Mutating a nanobody against cyanate hydratase

Target, cyanate hydratase: MAGTEISAITTKLLEAKKAKGITFADLEQLLGRDEVWIAAVIYRQASASVDEAEKLLHCLGLSDDLVPELTAPSVKGLGPVVPTDPLIYRFYEIMQVYGMPMKEVIHEKFGDGIMSAIDFTLDIEKEADPKGDRVKVTMNGKFLPYKKW

Starting nanobody (both chains are numbered sequentially, with no antibody scheme): QVQLQESGGGLEQAGDSLRLSCAASGLTSSRQRIGWFRQAPGKEREFVAYIVGNVDFTYYTNSVKGRFTISRDNAKNTVYLQMNSLKPEDTAVYYCARLKLGQKARKPGNYEYWGQGTQVTVSS

Folding the sequences together gives this model.
């Protein structure tokens, strides 16, 4: 594991998904939500509506008994440990190198504030290139200026 | 090594029904991801319907929902598109294709094997 404990429901859903050969892209078509967001629900980093949970469970051949767990507020975050998984660590490295440059450029364009990770979308695309496929990550979050009080 | 062949196209009147077949050879897995597309003359290929492997996970473009049904017969390694309540705007060459793993089904560029197509013509 990448140093993060995986919940029992996450394992159950991922195993059912694998057994049926259903991809996250397939689930996006079913639920009308981005495939990364659906993965976040499965990893208990987002909460589904009752309707979304029922559709997901039905699609995977799993009991509606799991609806309450998928709809409940979840504990967000991976904890304090930096993951050792090479793919995940590279995103940490990006923030280590480019986080402050990104902040400076964002503040120059928008002023003092943050980019929301709540009013936010994240999309993953495979982009073809003659020198090898590229992973394209698009983040789009609402700018939230700091309020004065 | 993978070959897909559509069959069952023809000339129909509006309101009629027609069943297309997509036979696969060189494929041995019931987990094939098959989509149907259609292309009217001078237009781009348009997504119609999609089915996943040995499960009944299916979905359709809005213009055919309730009229078209995609299904499969794993013993025959064949995917079907049942087209009911045909309309003149359903006139097109119909293609079946296999989706690349992990790709989104609505984009024709995400498919790796294509059949030769079968013509469906619907007169009013």
């Amino acid at each position: 594991m990448a140093g993060t404990e995986i919940s029992a429901i996450t394992t159950k859903l991922l195993e059912a998904k694998k057994a049926k050969g259903i991809t996250f892209a397939d689930l996006e078509q079913l639920l009308g939500r981005d495939e990364v967001w659906i993965a976040a629900v499965i990893y208990r980093q987002a909460s589904a509506s009752v309707d979304e949970a029922e559709k997901l469970l039905h699609c995977l051949g799993l009991s509606d008994d799991l609806v309450p767990e998928l709809t409940a507020p979840s504990v967000k975050g991976l904890g304090p440990v930096v993951p050792t998984d090479p793919l995940i660590y590279r995103f940490y490295e990006i923030m280590q190198v480019y986080g402050m440059p990104m902040k400076e450029v964002i503040h120059e364009k928008f002023g003092d504030g943050i980019m929301s990770a709540i009013d936010f979308t994240l999309d993953i695309e495979k982009e073809a290139d003659p020198k090898g496929d590229r992973v394209k990550v698009t983040m789009n979050g609402k700018f939230l200026p700091y309020k004065k009080w | 090594q993978v070959q897909l062949q559509e069959s069952g196209g023809g000339l129909e009147q509006a309101g009629d029904s027609l069943r297309l077949s997509c036979a696969a050879s060189g494929l041995t897995s019931s987990r094939q991801r098959i989509g149907w597309f259609r292309q009217a003359p001078g237009k781009e290929r348009e997504f119609v319907a999609y089915i996943v492997g040995n499960v009944d996970f299916t979905y359709y473009t809005n213009s055919v929902k309730g009229r078209f049904t995609i299904s499969r017969d794993n013993a025959k390694n064949t995917v079907y598109l049942q087209m009911n309540s045909l309309k003149p705007e359903d006139t097109a060459v119909y293609y079946c294709a296999r989706l690349k793993l992990g790709q989104k089904a609505r984009k024709p560029g995400n498919y790796e094997y294509w059949g030769q197509g079968t013509q469906v013509t619907v007169s009013s």

All structures and binding effects here are computed predictions, not measurements.

Mutant 1. Summary for Y59H: a predicted improvement on the starting design. Tyr59, in the binder's CDR2, rests against target Gln29. Histidine keeps that contact and adds hydrogen bonds to the glutamine's side chain and backbone, probably because its shorter ring puts polar atoms at a better distance. Elsewhere, binder Tyr50 now meets Gln29, and binder Lys104 gains a salt bridge to target Asp34 and contact with Glu35. Y59H is kept.

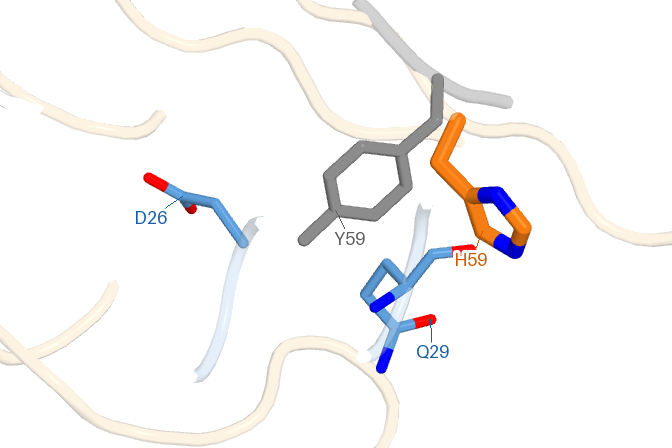
Y59H near target Asp26 and Gln29, with the old side chain in gray, the new one in orange and target residues in blue. Only one of the repeated predictions is pictured each time, with dashes for its possible hydrogen bonds; a bond that most other predictions lack is treated as absent in the text.

Mutant 2. R33K+N54R+G102L, compared with the best design so far, produces much looser predicted binding. Before the change, Arg33 in CDR1 forms a salt bridge with target Asp26 and a hydrogen bond to the Gly21 backbone. Asn54 in CDR2 grazes target Lys20, and Gly102 in CDR3 lies lightly against target Thr23, Ala25 and Glu35. The mutant cannot be placed reliably on the target, and the loss cannot be assigned to any one mutation. All are dropped.

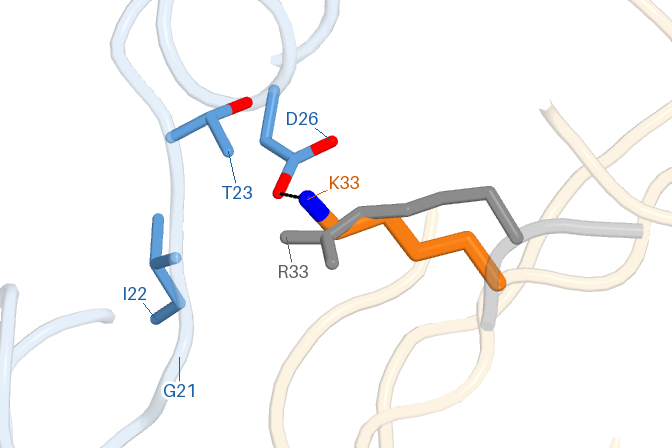
R33K with target Gly21, Ile22, Thr23 and Asp26.

Mutant 3. The R33V variant is predicted to be a far weaker binder than the best design so far. Valine is short and uncharged, so it can supply neither the salt bridge to target Asp26 nor the hydrogen bond to Gly21. No dependable binding arrangement emerges, which suggests that these interactions anchor the nanobody. Arg33 stays.

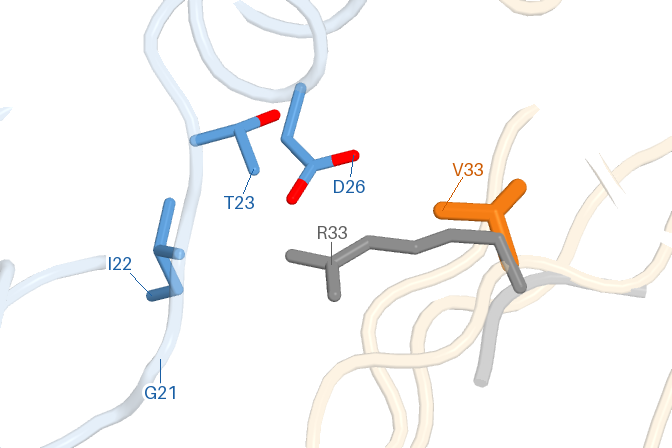
R33V laid onto the earlier design's pose, with target Gly21, Ile22, Thr23 and Asp26.

Mutant 4. Summary for R31I+Q103L: a predicted setback. Arg31 in CDR1 hydrogen-bonds to the backbone of target Ala19 and leans on Gly21, whereas isoleucine makes no lasting contact. In CDR3, Gln103 only brushes target Ala25 and Lys126, and leucine settles against Lys126. Binder Val52 and Phe57 gain contacts with target Asp26 and Ile22, respectively. However, target Gln29 loses its Tyr50 contact and its backbone bond to His59, and target Asp34 loses its salt bridge to Lys104. The added packing apparently does not repay the lost polar interactions, and neither mutation is kept.

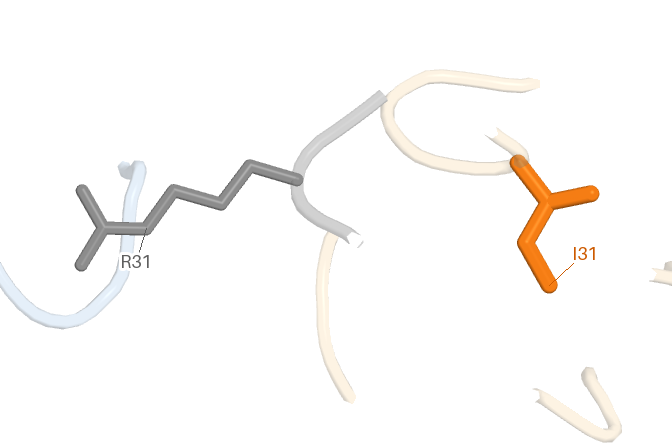
R31I with the old binder laid onto the new pose, and no target residue close enough to draw.

Mutant 5. Y50D gives much looser modelled binding than the best design so far. Tyr50 in CDR2 hydrogen-bonds to target Asp26 and lies against both Asp26 and Gln29. Aspartate removes the ring and would put a negative charge near Asp26. Repulsion and lost packing are plausible causes, although the mutant's placement is too uncertain to show them. Tyr50 stays.

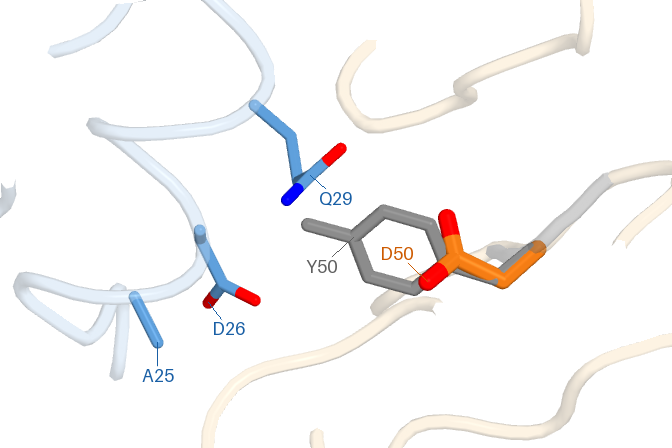
Y50D laid onto the earlier design's pose, with target Ala25, Asp26 and Gln29.

Mutant 6. The G102E+K107R variant is expected to bind far more weakly than the best design so far. Both positions are in CDR3, where Gly102 skims target Thr23, Ala25 and Glu35, and Lys107 forms a salt bridge with target Glu125. The mutant yields no trustworthy complex. Arginine preserves the positive charge, so a glutamate crowded near Glu35 is the likelier cause, but this pair does not separate the effects. Both are dropped.

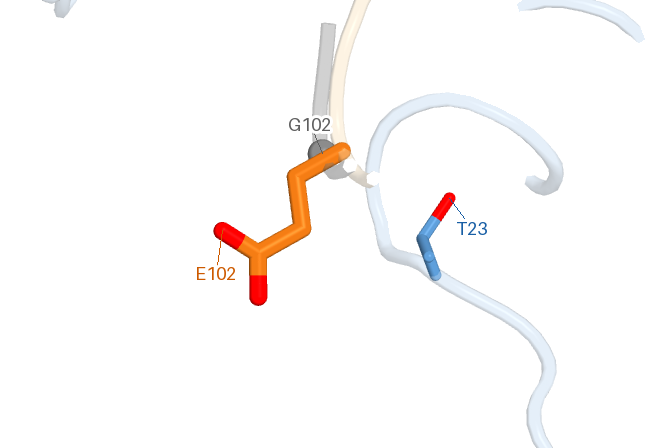
G102E beside target Thr23.

Mutant 7. Summary for H59R: a computed setback. Arginine in this CDR2 position lies along target Gln29 and Leu30, and binder Arg106 also comes against Gln29, but the histidine's hydrogen bonds to Gln29 disappear. As with the original tyrosine, packing alone seems to be worth less here than a well-placed polar ring. His59 stays.

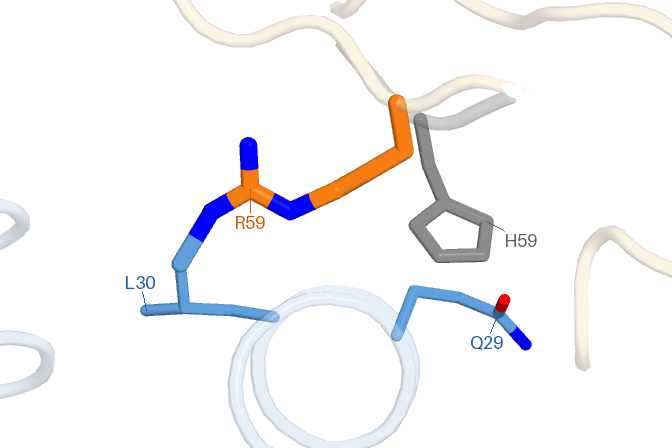
H59R with target Gln29 and Leu30.

Mutant 8. L101Y, compared with the best design so far, produces tighter predicted binding. Leu101 in CDR3 hardly reaches target Thr23, while tyrosine sits against it. The broad ring probably covers the threonine better, enough to outweigh the loss of the bond from binder His59 to the target Gln29 backbone. L101Y is carried forward with Y59H.

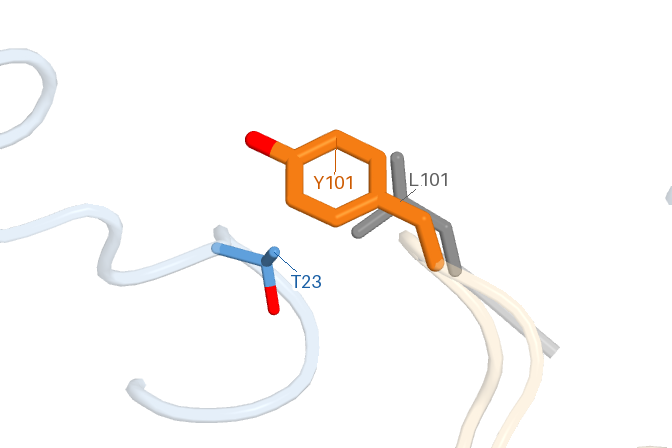
L101Y beside target Thr23.

Mutant 9. The R33V variant, now made with Tyr101 present, is again a far weaker binder in prediction than the best design so far. Without the arginine's links to target Gly21 and Asp26, the nanobody has no convincing position. Better CDR3 packing evidently cannot replace the CDR1 anchor, and Arg33 is retained.

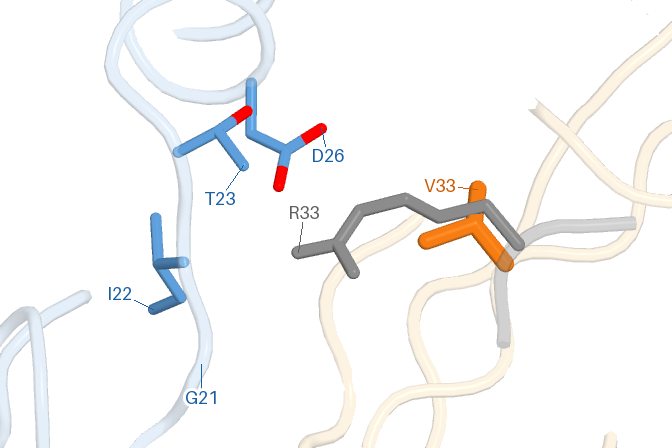
R33V with target Gly21, Ile22, Thr23 and Asp26.

Mutant 10. Summary for V52L: a predicted setback. Val52 in CDR2 makes only glancing contact with target Asp26. Leucine brushes Gly21 as well but engages neither firmly, and binder Tyr50 loses its contact with target Gln29. Extra nonpolar bulk may disturb the neighboring side chains while offering the aspartate nothing. The mutation is dropped.

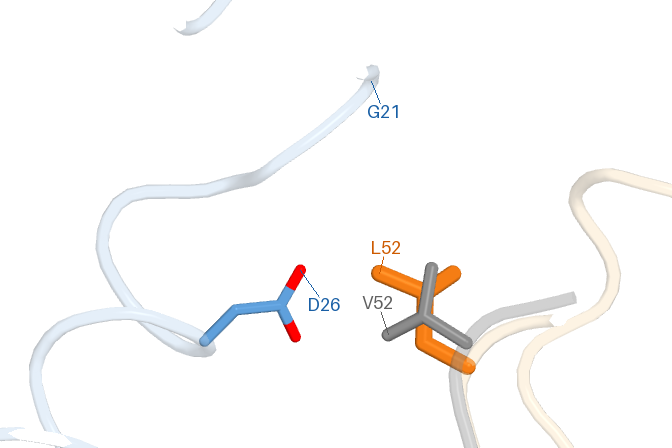
V52L with target Gly21 and Asp26.

Mutant 11. Y101T produces looser computed binding than the best design so far. The CDR3 tyrosine rests on target Thr23, whereas threonine holds no consistent contact. Together with the earlier leucine, this suggests that the position needs the reach and flat surface of a ring. Tyr101 stays.

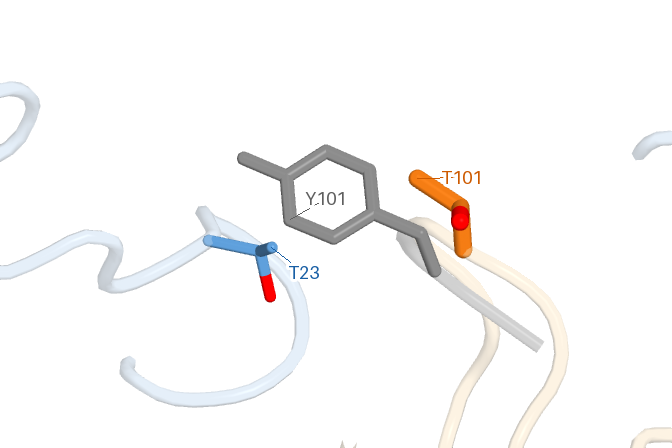
Y101T beside target Thr23.

Mutant 12. The R31I+R33A+F57T variant is predicted to bind far more weakly than the best design so far. It removes the CDR1 arginines that bond to target Ala19, Gly21 and Asp26, along with the CDR2 ring that covers target Asp26, Leu30 and Cys59. No reliable complex results. Given R33V, losing Arg33 could be sufficient, so little can be inferred about the other mutations. None is kept.

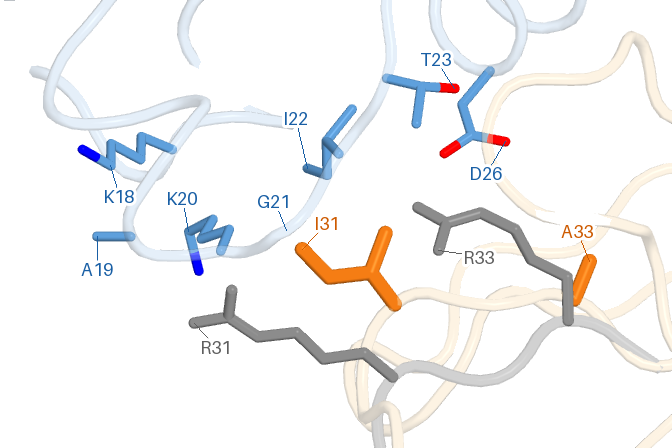
R31I+R33A laid onto the earlier design's pose, with target Lys18 through Thr23 and Asp26.

Mutant 13. Summary for G102H: a large predicted setback. Gly102 in CDR3 just reaches target Thr23 and Ala25. Histidine presses against Thr23, but binder Tyr101 loses its own contact there, and binder His59 loses its hydrogen bond to target Gln29. Glycine may be needed for close approach or for the loop's backbone shape, which would also fit the mutants containing G102L and G102E. Gly102 stays.

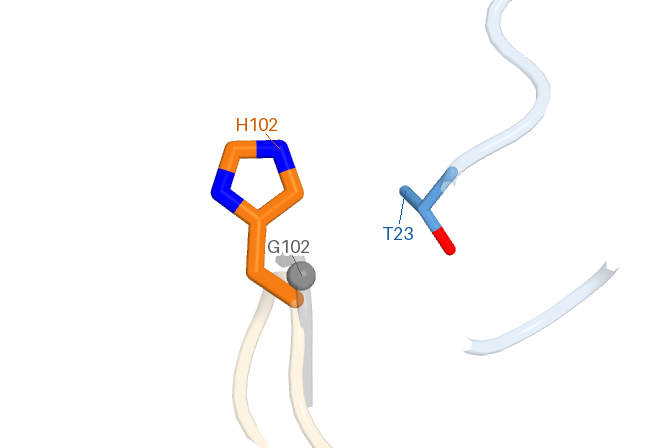
G102H beside target Thr23.

Mutant 14. R33E, set against the best design so far, gives much looser predicted binding. A glutamate side chain cannot donate the arginine's hydrogen bond to the target Gly21 backbone, and it would face Asp26 with a like charge. As with every other mutant lacking Arg33, the binding arrangement is uncertain. The mutation is dropped.

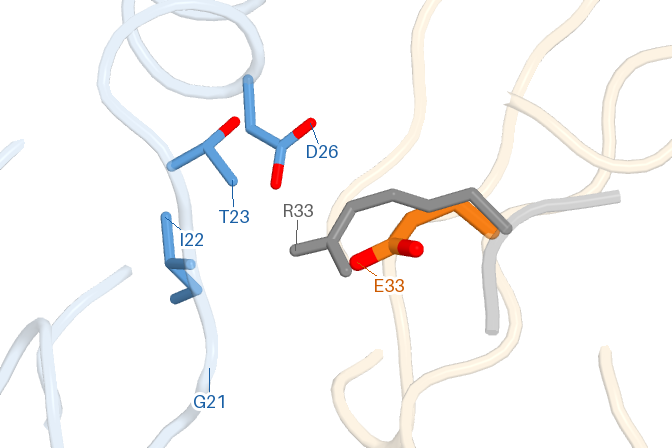
R33E with target Gly21, Ile22, Thr23 and Asp26.

Mutant 15. The K104R+R106L variant is predicted to be a stronger binder than the best design so far. In CDR3, Arg104 keeps the lysine's salt bridges to target Glu28, Asp34, Glu35 and Asp123, and still lies against Glu28, though no longer against Glu35. Leu106 rests on target Gln29, which Arg106 only grazed, and binder Arg31 gains a hydrogen bond to the target Lys18 backbone. Arginine's broad charged group may suit the acidic cluster, and leucine may add useful packing, but their contributions are not separated. Both are carried forward.

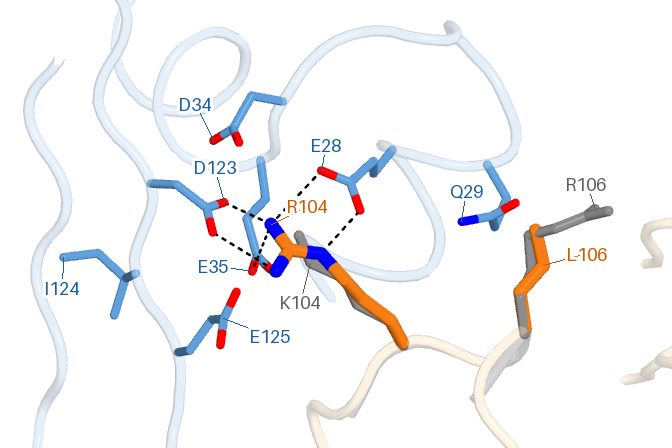
K104R+R106L with target Glu28, Gln29, Asp34, Glu35 and Asp123 through Glu125.

Mutant 16. Summary for V52N+F57Y+A105M: a predicted improvement. In CDR2, Asn52 hydrogen-bonds to target Asp26 and Gln29, where valine scarcely met Asp26. Tyr57 lies against Gln29, giving up the phenylalanine's contacts with target Asp26, Leu30 and Cys59. In CDR3, Met105 brushes Gln29, where alanine had no stable contact. Binder Val55 now meets Asp26, while binder Tyr50 loses its hydrogen bond there and Arg31 loses its bonds to the target Lys18 and Ala19 backbone. The asparagine's polar fit is a plausible source of the gain, but no mutant tests it alone. All three are kept.

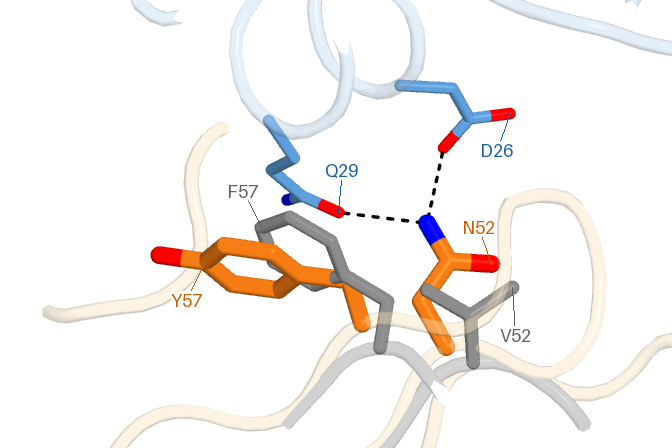
V52N+F57Y with target Asp26 and Gln29, the old binder laid onto the new pose.

The best design overall is mutant 16, which carries V52N+F57Y+Y59H+L101Y+K104R+A105M+R106L. It is predicted to bind far better than the starting nanobody, and its interface is modelled with confidence.

Final sequence: QVQLQESGGGLEQAGDSLRLSCAASGLTSSRQRIGWFRQAPGKEREFVAYINGNVDYTHYTNSVKGRFTISRDNAKNTVYLQMNSLKPEDTAVYYCARLKYGQRMLKPGNYEYWGQGTQVTVSS

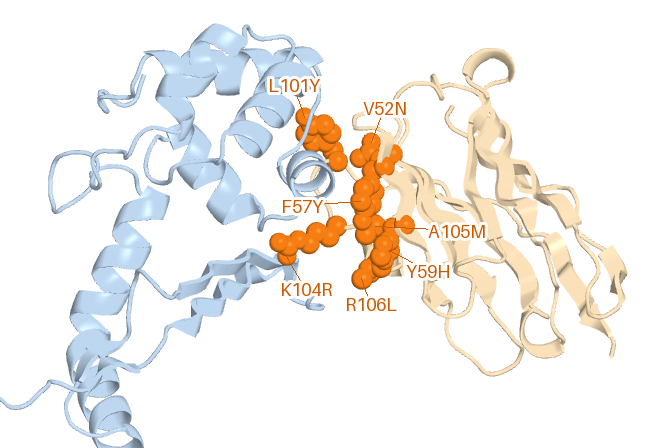
The final complex, with the target in pale blue, the binder in pale orange and side chains that differ from the start as orange spheres.

Against this target, the predictions favor positive charges placed at acidic residues. The clearest case is binder Arg33, which joins target Asp26 to the Gly21 backbone. Binder Arg104 engages the cluster of target Glu28, Asp34, Glu35 and Asp123, and in the final model it also lies against Glu35 and bonds to the Ile124 backbone. Binder Lys107 pairs with target Glu125.

Along the target helix bearing Asp26 and Gln29, the predictions favor a hydrogen-bonding side chain, Asn52, with packing from binder Tyr50, Val55 and Tyr57. Histidine is preferred to tyrosine or arginine at binder position 59 where tested, although it is not among the final model's main contacts. Target Thr23 is best served by a ring at binder position 101, with glycine next to it at 102. The changes to avoid are replacing Arg33, putting aspartate at 50, adding nonpolar bulk at 52, shortening the side chain at 101 and adding bulk at 102.